# A minibinder for a bacterial YbjN domain-containing protein

The binder covers a patch of β-strands and flanking loops on a bacterial YbjN domain-containing protein, where nonpolar side chains lie among charged and polar ones.

Target sequence: MSTVQTFDRNMIKNYLDSKQSWKYLQDQNGNFVVEFARDEDTGCELSLWMTVEGENKSIYAVRVYSDKRISKKDWGRAMKLCNEWNAHKRWGKAFLHINNPDTDTTAQILVEEEIDLETGIHQELLNDFTNTVFVSANNFWTEAHQKGGF

Starting binder, a helical design of 93 residues: NPVIDGILDVLQQVINDFLAANGDPNDPEAQAKLSEDQRELDAEFLAILLEFFKKALRLANAPYVTKEQEEQIVRDFEEFMAKYQEYLAKMAQ

Predicted structure:
């Protein structure tokens, strides 16, 4: 039975090590990245980012990026898709990220969750939280690709 | 794939050596020991390193890798290593 532990990067590493076949990068800031090849169901290459954030290093952020660039003509349709996803799905906040709406011609959809872990977390819960975001991102992109025309 | 795994091992060692030589990029005390030119070179090289590392990770996690893809990543790795040697030479100046 796991116990509540102080959240730190070792807990993220433990999660990733439990994924026997996953190769990952731990960068100089302690962020973890897994890059995945294009999957036929999702139609895209996904990038899973696991970061420690906040002034007290207590915020765990799990973000899934894709190689799919959304042309400006499709931004409205993409935002509607994300809104419908968020309204009907419990996990995996999806949104269209536009750095500069006045000048950019493409944007990117992110699927993410953040949680403040200043009071600690069980290893099993961190694993489940991370898995849930990744599975949600795969489901989001499968729906976007197969039904949404992306 | 042992070729791609070998490349990843080298890239992780390059990151480890980078940290040993330059300190944590987010540690102000460590960064104060570097010149502005050195910090600029570090930022440029780190971007190159992380971009290539991600490419190698993508292949390592793929369900299969063609011979052509393997040969291309080896050529890309050779190009990266040349950039790494150039970076090391500039930092030694």
């Amino acid at each position: 039975m796991s116990t509540v532990q102080t959240f730190d990067r070792n807990m993220i590493k433990n999660y990733l090590d439990s994924k026997q076949s996953w190769k990952y990068l731990q960068d100089q800031n302690g962020n973890f990245v897994v890059e995945f090849a294009r999957d036929e169901d999702t139609g895209c290459e996904l990038s899973l980012w696991m970061t420690v954030e906040g002034e007290n290093k207590s915020i765990y952020a799990v973000r899934v990026y894709s190689d799919k660039r959304i042309s400006k003509k499709d931004w409205g349709r993409a935002m509607k898709l994300c809104n419908e996803w968020n309204a009907h799905k419990r996990w995996g906040k999806a949104f269209l990220h536009i750095n500069n709406p006045d000048t950019d011609t493409t944007a990117q959809i992110l699927v993410e969750e953040e949680i403040d872990l200043e009071t600690g977390i069980h290893q099993e819960l961190l694993n489940d939280f991370t898995n849930t975001v990744f599975v949600s991102a795969n489901n989001f992109w499968t729906e976007a690709h197969q039904k949404g025309g992306f | 794939n042992p070729v791609i795994d070998g490349i990843l091992d080298v890239l992780q060692q390059v990151i480890n050596d980078f940290l040993a030589a330059n300190g944590d990029p987010n540690d102000p005390e460590a960064q104060a020991k570097l010149s502005e030119d050195q910090r600029e070179l570090d930022a440029e090289f780190l971007a190159i390193l992380l971009e290539f590392f991600k490419k190698a990770l993508r292949l390592a996690n793929a369900p299969y890798v063609t011979k052509e893809q393997e040969e291309q990543i080896v050529r890309d790795f050779e190009e990266f290593m040349a950039k790494y040697q150039e970076y090391l030479a500039k930092m030694a100046q």

On the target, the strands carry Leu25, Gln26, Asp27, Val33 and Glu35, while the loops supply Lys23, Tyr24, Gln28, Asn29 and Glu45. All structures and effects on binding here come from calculation, and none is measured. Each round alters the baseline, the best design so far.

## Around target Lys23

Round 1 swaps alanine 60 to isoleucine in the binder's helix 3, where the alanine rests against target Lys23. The swap is predicted to weaken binding and is dropped. No reliable pose emerges; the branched side chain may need more room than the site offers.

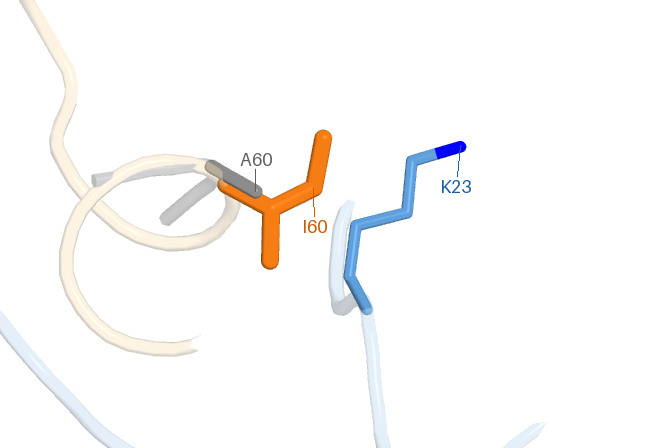
Alanine 60 to isoleucine, overlaid on the earlier pose, with the old side chain gray, the new one orange and target Lys23 blue. Dashes in these pictures mark polar contacts in a single prediction; a bond that most other predictions lack is treated as absent in the text.

Round 2 changes leucine 8 to tyrosine in helix 1, at another contact with target Lys23. The variant is expected to be a weaker binder, so the leucine stays. Its placement is uncertain, but a rigid ring plausibly fits the lysine less well.

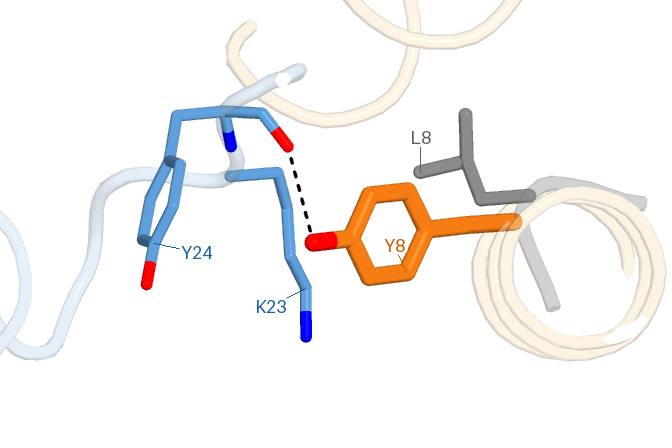
Leucine 8 to tyrosine, beside target Lys23 and Tyr24.

Round 3 takes leucine 57 to tyrosine. This helix 3 leucine nestles among target Lys23, Tyr24, Leu25 and Glu35. Predicted binding weakens sharply, and the baseline stands. The complex cannot be modelled reliably, perhaps because tyrosine overfills the space.

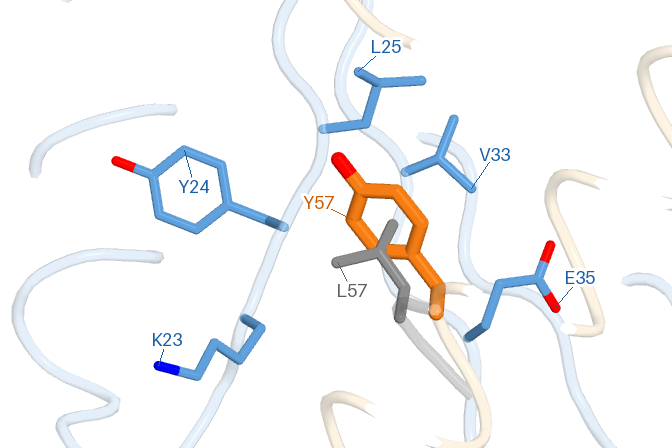
Leucine 57 to tyrosine, among target Lys23, Tyr24, Leu25, Val33 and Glu35.

## From target Gln26 to Asn29

Round 4 swaps aspartate 24 to alanine in a binder loop, where the aspartate only grazes target Gln28 and Asn29. This is predicted to strengthen binding greatly, and Ala24 enters the baseline. The alanine merely brushes Gln28, so contacts do not explain the gain. Removing a negative charge from the neighbourhood of target Asp27 may help.

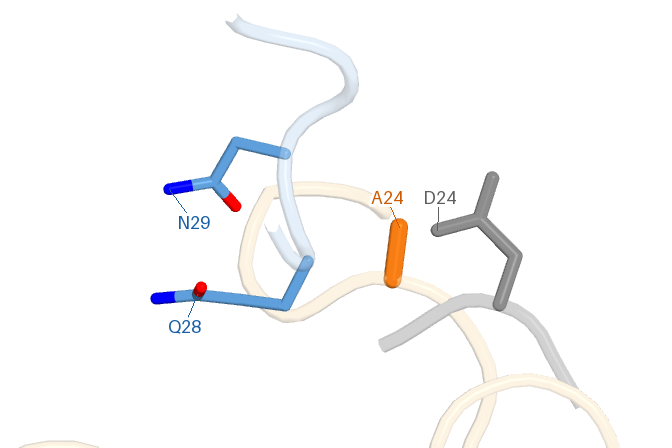
Aspartate 24 to alanine, near target Gln28 and Asn29.

In round 5 the swap is glutamine 12 to methionine, in helix 1. The glutamine hydrogen-bonds to the backbone of target Gln26. A much weaker binder is expected, and Gln12 stays. There is no dependable pose, but methionine lacks the amide, making loss of that bond a likely cause.

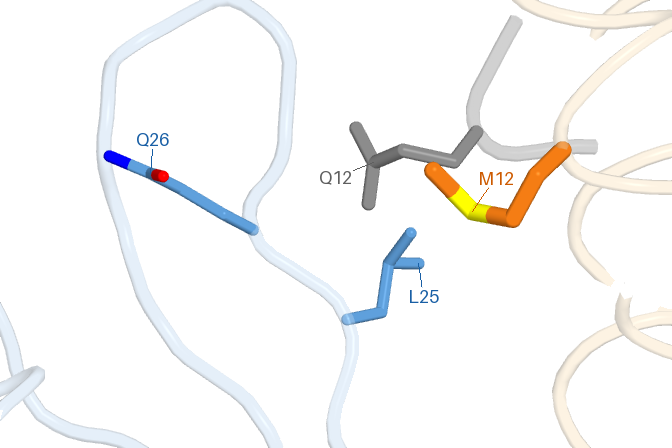
Glutamine 12 to methionine, beside target Leu25 and Gln26.

Round 6 pairs isoleucine 15 to asparagine with alanine 60 to aspartate. The isoleucine, in helix 1, lies against target Asp27, and the alanine against target Lys23. Together the swaps are predicted to weaken binding greatly, and both are dropped. The variant has no trustworthy placement. Both positions turn polar, and either could be responsible.

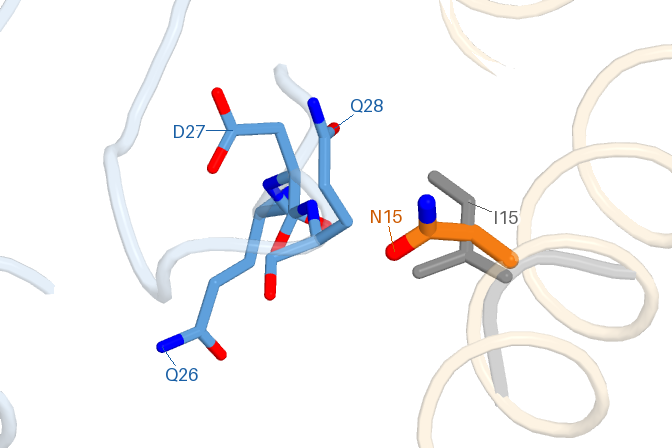
Isoleucine 15 to asparagine, overlaid on the earlier pose, with target Gln26, Asp27 and Gln28.

## Helix 3 and the binder loop

Round 7 combines aspartate 5 to asparagine with leucine 57 to valine. In helix 1, Asp5 forms a salt bridge with target Lys23, while Leu57 sits against target Leu25 and its neighbours. The result is expected to be a far weaker binder and is set aside. Its pose is unresolved; the lost charge, valine's shorter reach or both may be at fault.

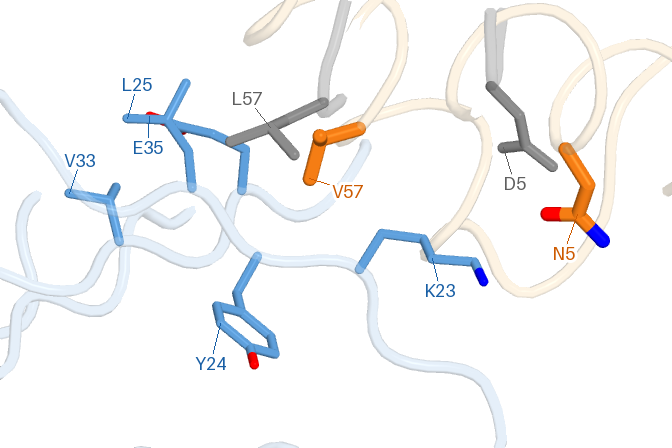
Leucine 57 to valine and aspartate 5 to asparagine, with target Lys23, Leu25 and Glu35.

Round 8 changes leucine 57 to aspartate and arginine 58 to histidine. Next to the leucine's niche, the arginine forms salt bridges with target Glu35 and Glu45 and touches Ala37. Predicted binding is much weaker, so neither swap is kept. The binder adopts a different pose, with neither new residue in lasting contact. Adding an acid and removing a positive charge probably suits these glutamates poorly.

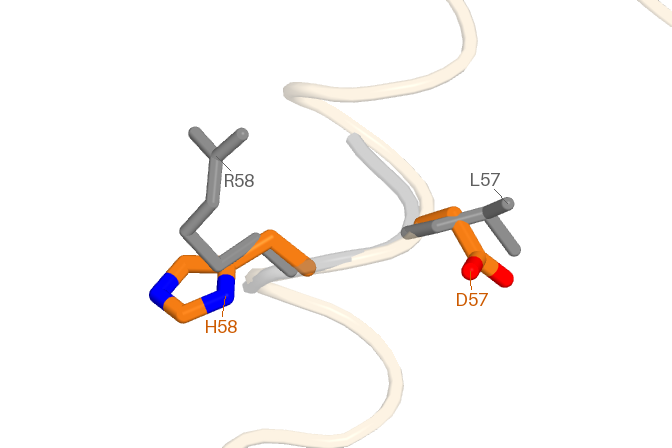
Leucine 57 to aspartate and arginine 58 to histidine, with the old binder overlaid on the new pose.

Round 9 turns proline 25 to glycine in the binder loop, where the ring leans on target Gln28. The swap is predicted to weaken binding, and the proline remains. Glycine holds no consistent contact with the target and may also loosen the loop.

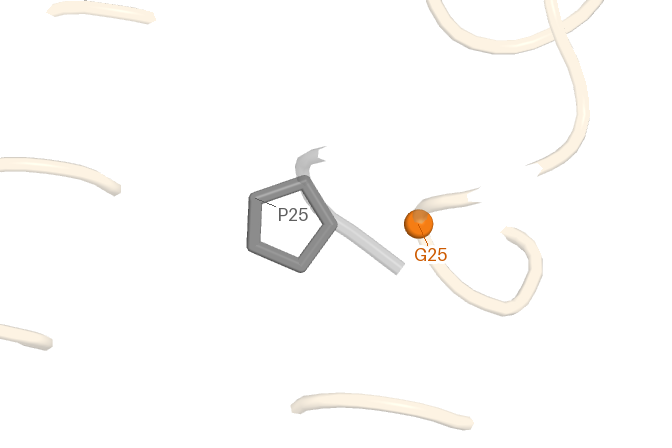
Proline 25 to glycine, with the old binder overlaid on the new pose.

Round 10 trims leucine 57 to alanine, at its contact with target Lys23, Tyr24, Leu25 and Glu35. A far weaker binder is expected, leaving the baseline unchanged. No reliable pose is found. Taken with the tyrosine, valine and aspartate variants, this suggests a need for leucine's size and nonpolar shape, although valine and aspartate come with other swaps.

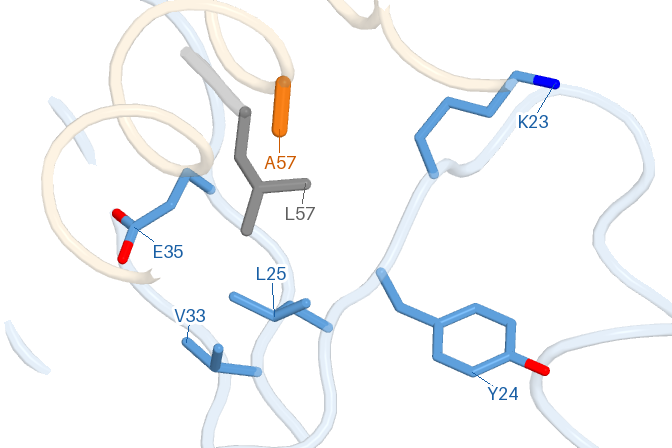
Leucine 57 to alanine, among target Lys23, Tyr24, Leu25, Val33 and Glu35.

## Target Gln28 and the strand carrying Glu35

Round 11 shortens leucine 19 to valine in helix 1, where it meets target Gln28. This is predicted to strengthen binding greatly, and Val19 joins Ala24 in the baseline. Valine keeps the contact, while binder Leu11 and Gln12 now reach target Leu25 and binder Ile15 reaches Gln28. The smaller side chain may let the helix settle closer.

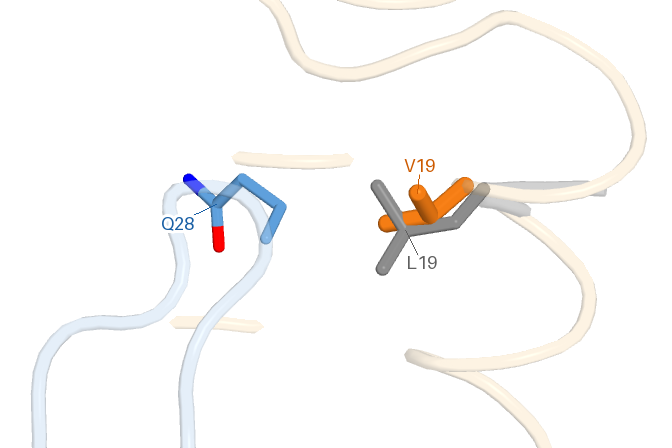
Leucine 19 to valine, beside target Gln28.

Round 12 swaps phenylalanine 53 to leucine and arginine 58 to valine, both in helix 3. The ring covers target Leu25, Asp27 and Val33; the arginine touches target Ala37 and pairs with Glu45. Predicted binding is about the same, and the baseline holds. Leu53 retains Leu25 and Val33, and Val58 meets target Glu35, Phe36 and Ala37. Elsewhere, contacts shift from target Gln28 to Leu25, Asp27 and Asn29. New packing may offset the lost salt bridge.

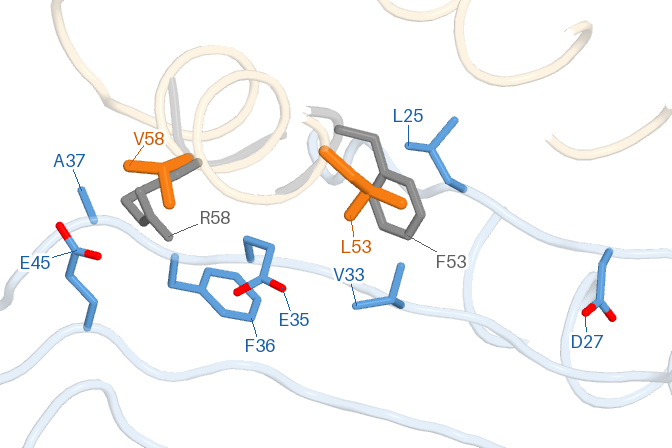
Arginine 58 to valine and phenylalanine 53 to leucine, with target Leu25, Val33, Glu35, Ala37 and Glu45.

Round 13 changes asparagine 61 to serine in helix 3. The asparagine hydrogen-bonds to the backbones of target Lys23 and Glu35 and also rests on the lysine. The swap is predicted to weaken binding severely and is dropped. The pose is uncertain, but serine is probably too short to bridge both stretches of backbone.

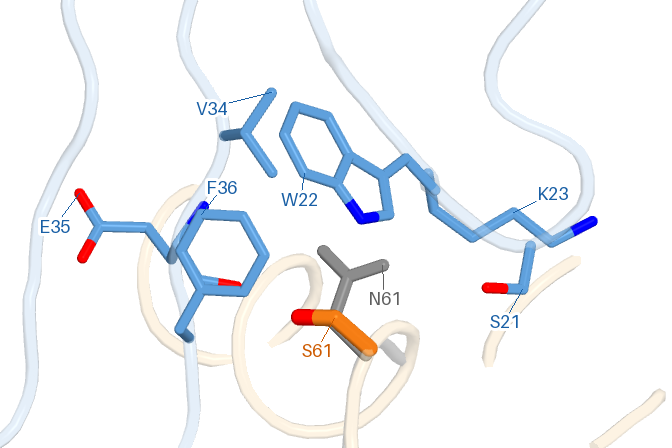
Asparagine 61 to serine, overlaid on the earlier pose, with target Lys23, Glu35 and their neighbours.

Round 14 combines valine 19 to aspartate with lysine 54 to arginine. The valine touches target Gln28, and the lysine, in helix 3, touches target Glu35. The variant is expected to be a much weaker binder and is not kept. Arg54 gains a salt bridge to Glu35, a hydrogen bond to target Ser47 and contact with target Trp49. Asp19 still meets Gln28, but helix 1 loses contacts with target Leu25 and Asp27. Repulsion between the aspartates is plausible, though this round cannot separate the swaps.

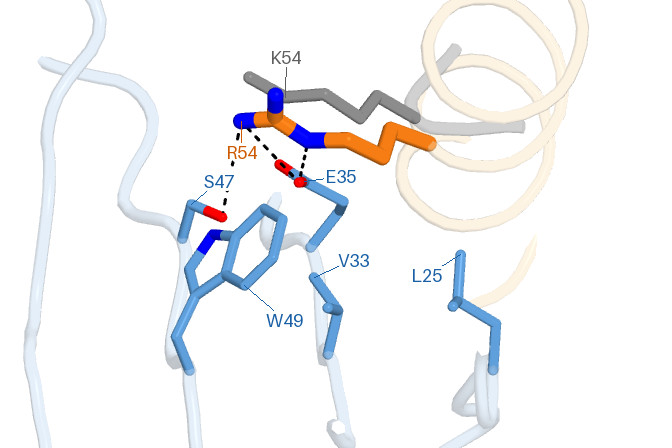
Lysine 54 to arginine, with target Glu35, Ser47 and Trp49.

## Helix 3 over the strands

Round 15 takes leucine 50 to alanine and phenylalanine 53 to serine. In the baseline, the leucine touches target Trp49, and the ring lies over target Leu25, Asp27 and Val33. The pair is predicted to strengthen binding, and both swaps are carried forward. Ala50 has no persistent target contact, and Ser53 only skims Leu25, so their contacts do not account for the gain. Less bulk might ease the fit, but neither swap can be credited alone.

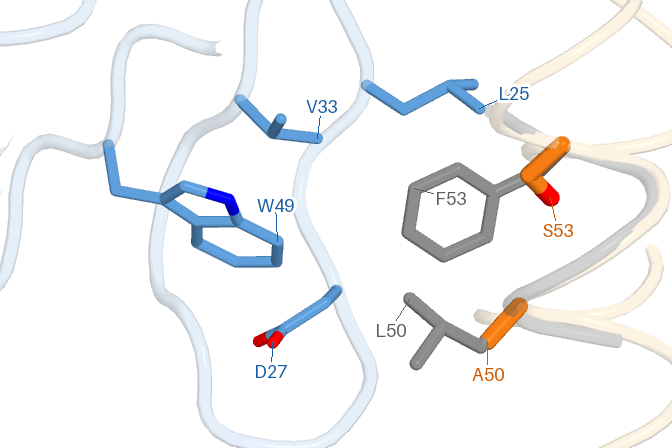
Phenylalanine 53 to serine and leucine 50 to alanine, with target Leu25, Asp27, Val33 and Trp49.

Round 16 swaps lysine 54 to arginine by itself, at its contact with target Glu35. Binding is predicted to be essentially unchanged, and the lysine stays. Arginine lies against Glu35 too, this time without a salt bridge. That points to binder Asp19 as the likelier liability in round 14, although the baselines differ.

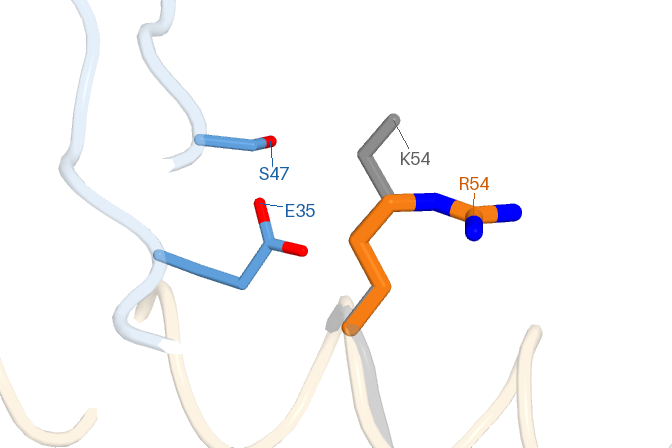
Lysine 54 to arginine, beside target Glu35 and Ser47.

## The interface as a whole

The best design comes from round 15 and is expected to be a much stronger binder than the start. It carries leucine 19 to valine, aspartate 24 to alanine, leucine 50 to alanine and phenylalanine 53 to serine.

Final sequence: NPVIDGILDVLQQVINDFVAANGAPNDPEAQAKLSEDQRELDAEFLAILAEFSKKALRLANAPYVTKEQEEQIVRDFEEFMAKYQEYLAKMAQ

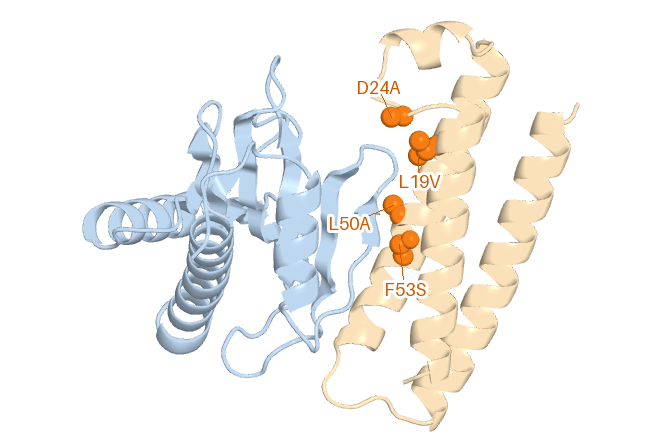
The final complex, with the target pale blue, the binder pale orange and side chains that differ from the start as orange spheres.

The predictions favor a binder with leucine at 57, fitted among target Tyr24, Leu25, Val33 and Glu35, and with the amides of Gln12 and Asn61 reaching the target's backbone. Around target Lys23 they favor binder Leu8 and a small Ala60; Asp5 adds a salt bridge whose value is not tested alone. Near target Gln28 they favor a compact Val19, an uncharged Ala24 and a rigid Pro25, with Ile15 alongside.

Binder positions 50 and 53 do better as a pair of small residues, 54 accepts lysine or arginine, and 58 tolerates valine when accompanied by Leu53. The predictions argue against resizing Leu57, enlarging positions 8 or 60, giving up the backbone hydrogen bonds and, more tentatively, placing acidic side chains near the target's own.